The target was a GGDEF domain-containing protein from Halanaerobium saccharolyticum, possibly just one domain of it.

Target sequence: MPENLNTEINNFFQADITDNPADILESNKLCRGETFECGPMTFSSIYSLEKRRSKRNNKDIYLVHLKINGTPSPDKLTKAEKILRNTVNKNLRENDVITRWKPRYYLILLVDIVPAVVDKILKRIRNIYNDNFPPAETSISYSYQKI

Starting 94-residue minibinder: SIDYEKILKELNERLEKLPDIFYAKHPGEGSSYTEELLNKAEDLHSIYFIFILDLMEKSEEEIKKFIKNFEKAVKALEKEDLEEFKKAKKAIEN

Structure prediction before any mutation:
Amino acid sequence: MPENLNTEINNFFQADITDNPADILESNKLCRGETFECGPMTFSSIYSLEKRRSKRNNKDIYLVHLKINGTPSPDKLTKAEKILRNTVNKNLRENDVITRWKPRYYLILLVDIVPAVVDKILKRIRNIYNDNFPPAETSISYSYQKI
Amino acid sequence: SIDYEKILKELNERLEKLPDIFYAKHPGEGSSYTEELLNKAEDLHSIYFIFILDLMEKSEEEIKKFIKNFEKAVKALEKEDLEEFKKAKKAIEN
């Protein structure tokens, strides 16, 4: 066996105490790490299931609503919604759920999340979205509630 | 029979119009007063979504109580009466 195996074993021994776990190798399946997007009825069912799970586990869940503000043309709204969905996928986890409730209005379910991190993640999503557009053209706002 | 989902949808449509109304009534540079009104409207909107997602678990009495207090909260924001809004919001949460 090649000597590289011993180096990998040594890295695993060190990685257990760091922020670099062995699941990096599993994350090479990046296509599976996307935030789950679904329709409003599926979202409602997931919300009900996760609410029951969270009460049993004594973990907090958050309902987030995101709103696209501004007066974009139909073409620009389509682009803005695509950018928003891409931004969410890059910044939320595979267990988090998003739905387009109706044009401009999105709901997100954040499950198994530390409360101190919720606002930070949402501010990051807002800032990334807003950097794609002139401020007067479109922006997003959000509000969230603990379930 | 009473279609509670329709009533809630109509009240929510009134709520959704408020940001544009506030900007029209308070033109000029953004103010902390206008931002406070907008934040209250967004908070009430989140409360609406939670109630809708939980609607199948609600009794008729809970739905009637929510509609009554939600309408009071929307009317308070339409009048820009933040004290009345605070009371209505507290009644929803209790």

The site combined a helical stretch of the target, including Phe43, Tyr47 and Lys51, with strands bearing Leu63, His65, Lys67, Trp101 and Ser141 to Gln145. The binder met it mainly through its second helix. All structures and outcomes were computed by a predictive model rather than measured. Each design was made from the best so far, called the reference, and compared with it.

## Design 1

Were the binder to take on p.Ile50Trp and p.Leu53Val, the predicted result would be a large loss of binding. Ile50 had packed against target Leu63, Gln145 and Ile147, and Leu53 against Phe43, Ser44, Tyr47, Leu63 and Trp101. The variant could not be placed reliably. Crowding at 50 or a gap at 53 might have been responsible.

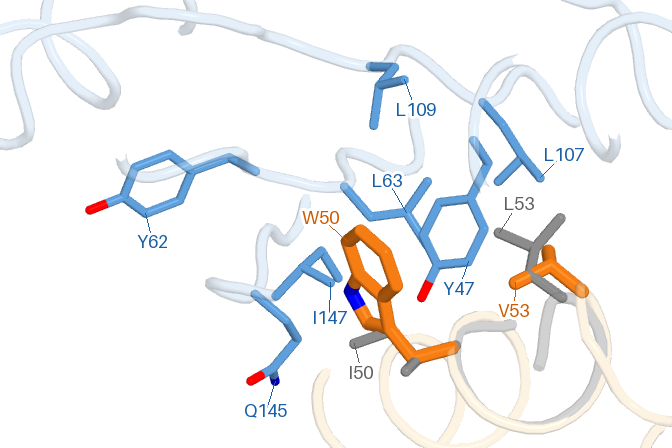
Replacements p.Ile50Trp and p.Leu53Val overlaid on the earlier pose near target Tyr47, Leu63 and Gln145, with old side chains gray, new ones orange and target residues blue. Here and below, any dashes link polar atoms that lie close in one sampled model; a bond that most other predictions lack is treated as absent in the text.

## Design 2

Relative to the reference, p.Lys9Glu with p.Leu38His strengthened the predicted association. In the binder's first helix, neither Lys9 nor Glu9 made a lasting target contact. His38, in the second, brushed target Asn69 and Ser141, where Leu38 had held no steady contact. So light a touch hardly explained the gain, but this pair became the reference.

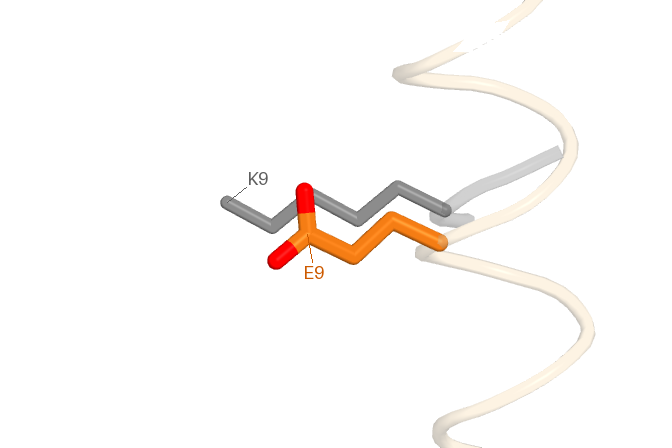
Replacement p.Lys9Glu, with no target residue near enough to draw.

## Design 3

The pair p.Glu42Tyr and p.Ile50Leu probably made a much worse binder, as modelled. Glu42 had hydrogen-bonded to target His65 and Ser141 and formed a salt bridge with Lys67. Tyr42 still bonded to the first two and packed broadly, but could not make the bridge. Leu50 only grazed the target, and binder Asp43 lost its hydrogen bond to target Ser143. Either replacement could have been costly.

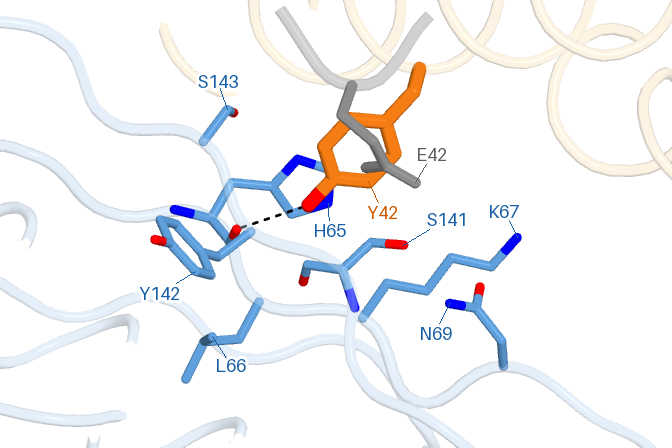
Replacement p.Glu42Tyr among target His65, Lys67 and Ser141.

## Design 4

Per the model, p.Glu42Arg probably impaired recognition severely. Arg42 merely rested on target Ser143, giving up the glutamate's hydrogen bonds and salt bridge. Binder His45 gained a bond to target His65, while binder Asp43 again lost its own. A long, positive side chain presumably sat poorly near target Lys67.

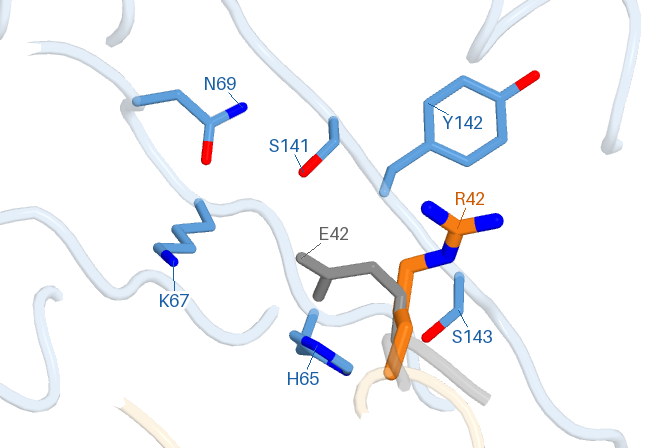
Replacement p.Glu42Arg near target His65, Lys67 and Ser143.

## Design 5

With p.Asp43Thr and p.Ile47Met, predicted binding held about steady. The hydrogen bond from binder Asp43 to target Ser143 gave way to one from the Thr43 backbone to target Gln145. Binder Met47, like Ile47, only skimmed Gln145. Both positions seemed to allow some variation, and the reference stayed.

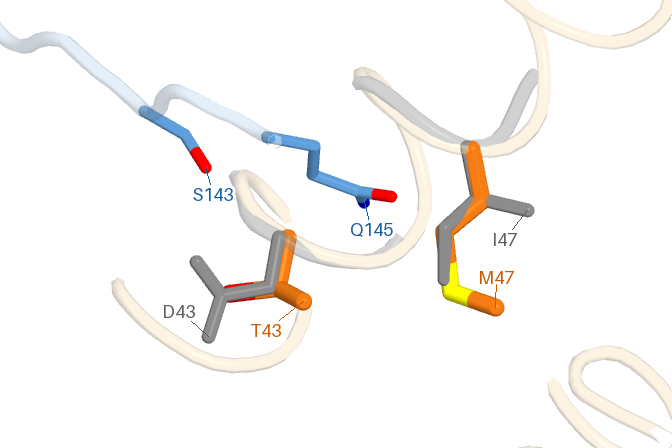
Replacements p.Asp43Thr and p.Ile47Met beside target Ser143 and Gln145.

## Design 6

The binder carrying p.Ile50Glu underperformed the reference in modelled binding. Glu50 hydrogen-bonded to target Gln145 and still packed on Ile147, but no longer on Leu63. Binder Asp54 lost its hydrogen bond to target Tyr47, and binder Glu57 its salt bridge to target Lys51. The new bond apparently did not repay putting a charge in a largely nonpolar spot.

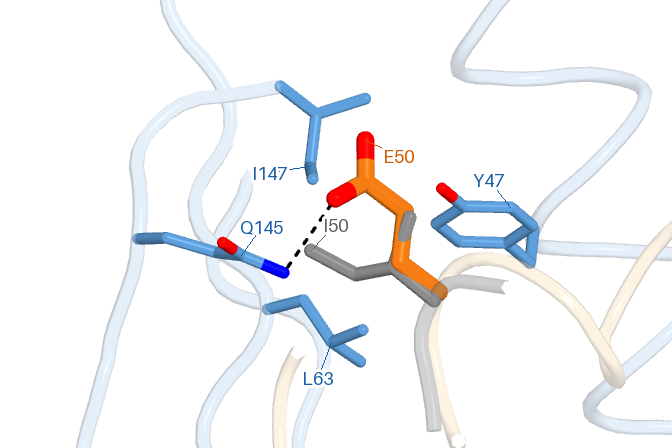
Replacement p.Ile50Glu among target Leu63, Gln145 and Ile147.

## Design 7

Adopting p.Ile52Asn would, by prediction, bring a large loss of binding. Ile52 had lain against target Trp101, and with asparagine the model found no convincing pose. A small polar amide probably covered the indole ring poorly, and it might also have weakened the binder's own packing.

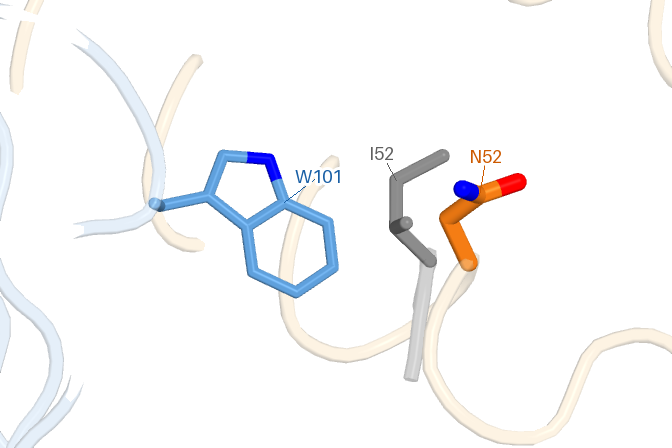
Replacement p.Ile52Asn beside target Trp101.

## Design 8

Compared with the reference, p.Leu53Met weakened the computed association. Met53 kept leucine's contacts with target Phe43, Ser44, Tyr47 and Trp101 but missed Leu63, and binder Ile52 came away from Trp101. Branched leucine seemed to fit this pocket better than flexible methionine, though both are hydrophobic.

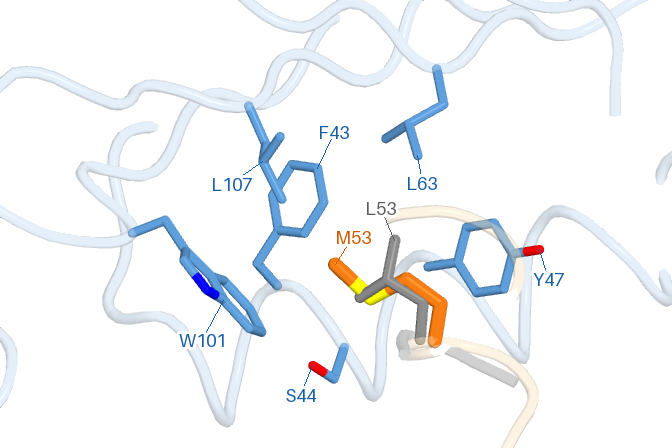
Replacement p.Leu53Met among target Phe43, Tyr47, Leu63 and Trp101.

## Design 9

Together, p.Ser46Gln and p.Ile52Lys gave what was predicted to be a far worse binder. Ser46 had hydrogen-bonded to target His65 and Ser143, and Ile52 had covered Trp101. No dependable pose emerged. Given design 7, losing the isoleucine might have been enough, leaving the effect of Gln46 unknown.

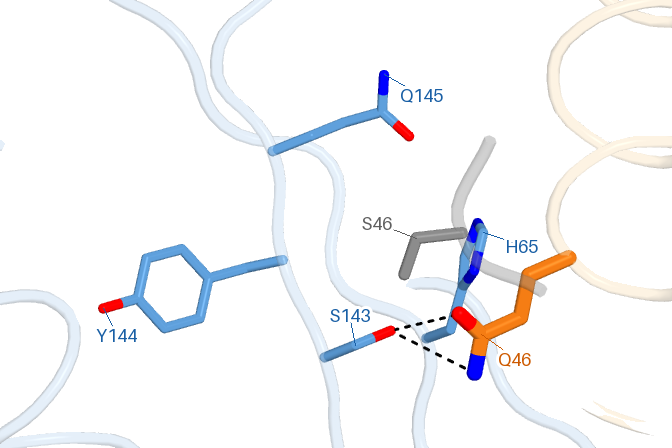
Replacement p.Ser46Gln near target His65, Ser143 and Gln145.

## Design 10

According to the model, p.Ile50Asp with p.Ile52Val probably impaired recognition greatly. Asp50 traded isoleucine's packing for hydrogen bonds to target Tyr47, while the shorter Val52 scarcely reached Trp101. Binder Asp54 lost its bond to Tyr47, and binder Glu57 switched from target Lys51 to target Arg52. The new polar contacts seemingly could not replace the nonpolar ones.

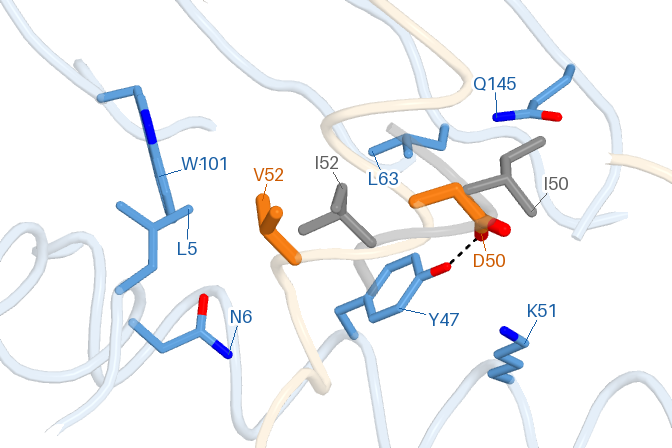
Replacements p.Ile50Asp and p.Ile52Val near target Tyr47, Leu63 and Trp101.

## Design 11

When p.Pro19Gln and p.Ile50Thr were tried, binding dropped sharply, per the model. Pro19, in the first helix, had only brushed target Lys67, whereas Ile50 had packed on Leu63, Gln145 and Ile147. The variant's position was uncertain. Smaller, more polar Thr50 was the likelier cause, though it was not tested alone.

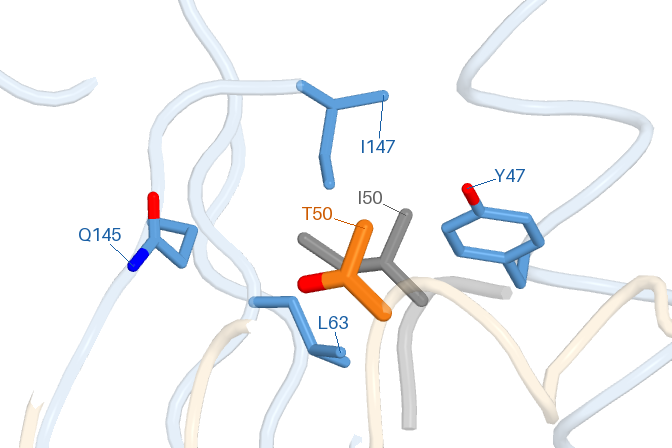
Replacement p.Ile50Thr overlaid on the earlier pose, near target Leu63, Gln145 and Ile147.

## Design 12

The design bearing p.Glu16Met and p.Phe49His fell far short of the reference in predicted binding. Glu16 had formed a salt bridge with target Lys102 and packed on Tyr105, while Phe49 had lain against His65, Trp101 and Leu107. The model could not settle on a pose. Removing the charge or making the ring more polar could each have contributed.

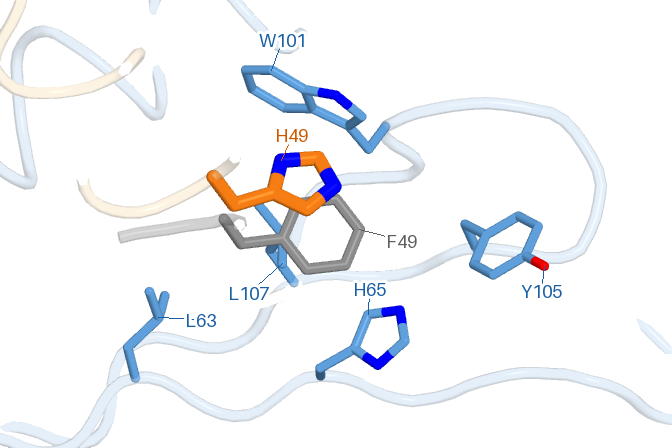
Replacement p.Phe49His among target His65, Trp101 and Leu107.

## Design 13

Were the binder given p.His45Glu, the expected result would be little change in binding. His45 had packed on target His65 and Tyr105. Glu45 kept the first contact and added a salt bridge to target Lys67, but binder Glu42 lost its hydrogen bond to His65. Gains and losses perhaps cancelled, and the reference was unchanged.

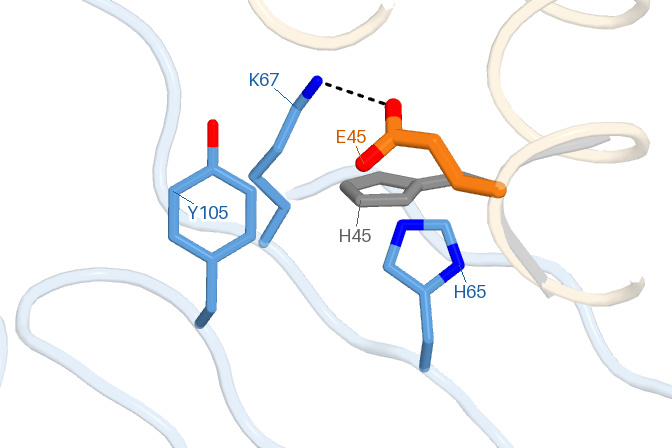
Replacement p.His45Glu near target His65, Lys67 and Tyr105.

## Design 14

Against the reference, p.Asp43Leu with p.Phe49Val greatly weakened the modelled association. Binder Leu43 made no stable contact in place of the bond to target Ser143. Val49 reached target Leu107 but neither His65 nor Trp101, and binder Glu16 and Glu42 also lost contacts. Since position 43 had tolerated threonine, the missing aromatic ring was the stronger suspect.

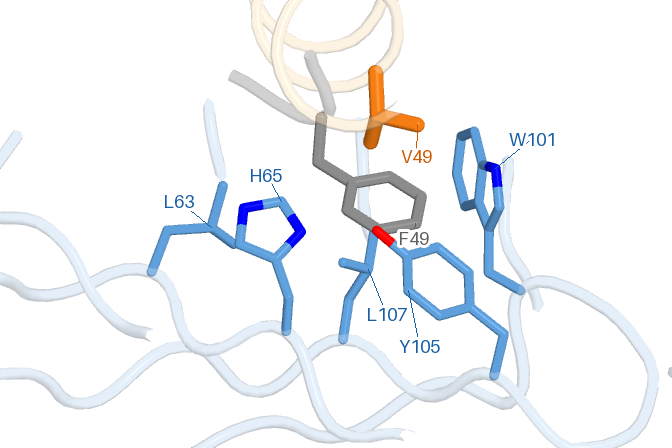
Replacement p.Phe49Val near target His65, Trp101 and Leu107.

## Design 15

The combination of p.Pro19Tyr and p.Ile50Ala was probably a much poorer binder, by prediction. Tyr19 packed on target Lys67, which proline had only grazed, and hydrogen-bonded to Ser141. Binder Glu42, however, lost its bonds to target His65 and Ser141, and Ala50 hardly touched Leu63 or Gln145. Disturbed bonding, a void at 50, or both might have outweighed the additions.

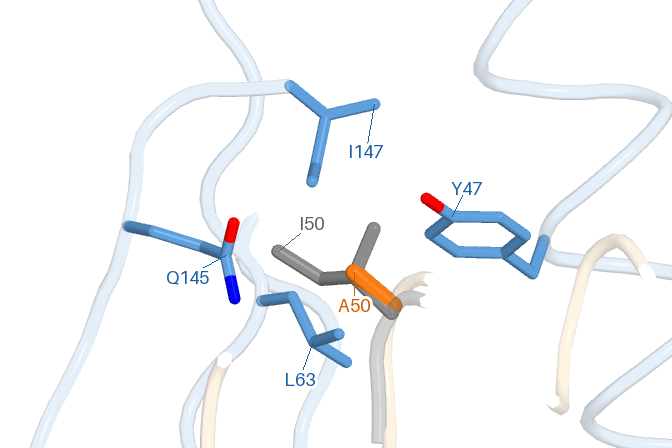
Replacement p.Ile50Ala near target Leu63, Gln145 and Ile147.

## Design 16

Per the model, p.Ser46Leu probably enhanced recognition of the target. Serine's hydrogen bonds to target His65 and Ser143 were gone, but Leu46 packed on Leu63, Ser143, Tyr144 and Gln145. Covering this strand surface with a nonpolar side chain appeared to be worth more than those bonds. The replacement was carried into the reference.

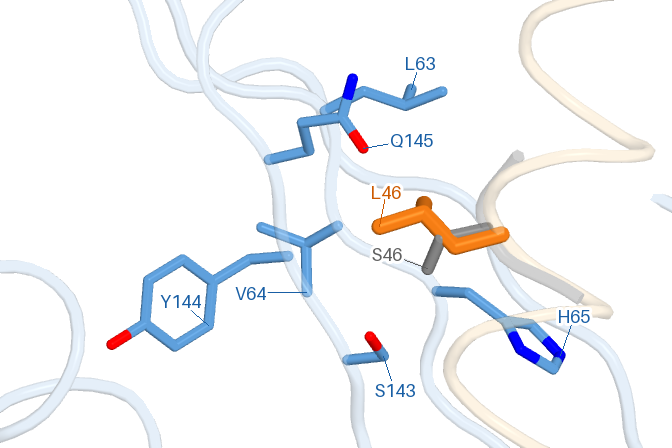
Replacement p.Ser46Leu among target Leu63, Ser143, Tyr144 and Gln145.

## Design 17

With p.Glu42Ile and p.His45Glu, predicted binding rose greatly. Ile42 gave up glutamate's hydrogen bonds and packed on target Lys67, Ser141 and Tyr142. Glu45 replaced histidine's packing with a hydrogen bond to target His65 and a salt bridge to Lys67. Binder Glu16 gained a backbone bond to Lys67, and binder Leu46 now also touched His65.

The pair may have divided the work, with 42 packing and 45 supplying the charge. Glu45 alone had been neutral in an earlier background and Ile42 was never tested alone, so neither could take sole credit. Both were kept.

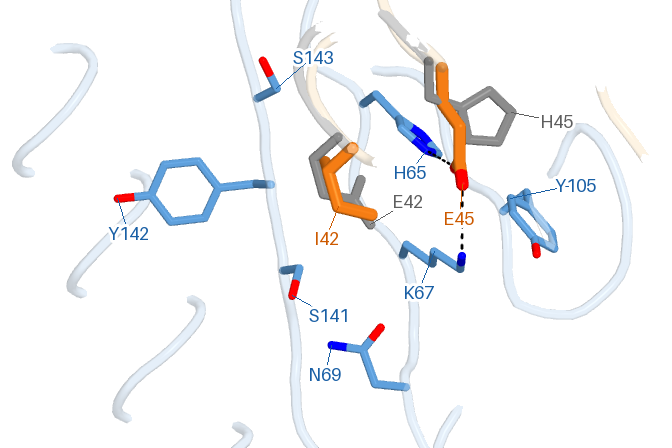
Replacements p.Glu42Ile and p.His45Glu near target His65, Lys67, Ser141 and Tyr142.

## What the predictions favored

Design 17 was the best overall, with a confidently modelled interface and far better predicted binding than the start. It carried p.Lys9Glu, p.Leu38His, p.Glu42Ile, p.His45Glu and p.Ser46Leu.

Its sequence: SIDYEKILEELNERLEKLPDIFYAKHPGEGSSYTEELHNKAIDLELIYFIFILDLMEKSEEEIKKFIKNFEKAVKALEKEDLEEFKKAKKAIEN

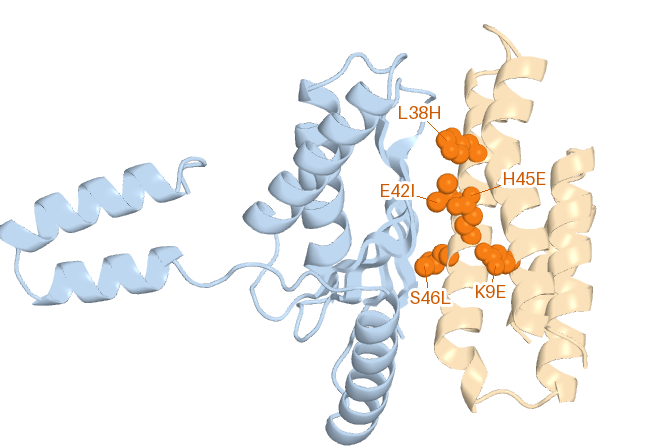
The whole final complex, with the target pale blue, the binder pale orange and side chains that differ from the start as orange spheres.

The predictions favored a nonpolar face on the binder's second helix: leucine at 46 on the target's strands, phenylalanine at 49 and isoleucine at 52 against target Trp101, isoleucine at 50 by target Gln145 and Ile147, and leucine at 53 in the pocket by target Phe43 and Tyr47. Isoleucine at 42 did well alongside glutamate at 45.

Around that face, the best design paired binder acids with target lysines: Glu45 with Lys67, Glu16 with Lys102, and Asp54 and Glu57 with Lys51. Binder His38 and Asp43 added hydrogen bonds to target Asn69 and Ser143, though positions 43 and 47 tolerated some change.

The predictions argued against arginine at binder position 42 and against smaller or more polar side chains at 49, 50 and 52, although several of these were tested only in pairs. Even a nonpolar substitute, methionine at 53, fared worse, suggesting that shape mattered as well as hydrophobicity.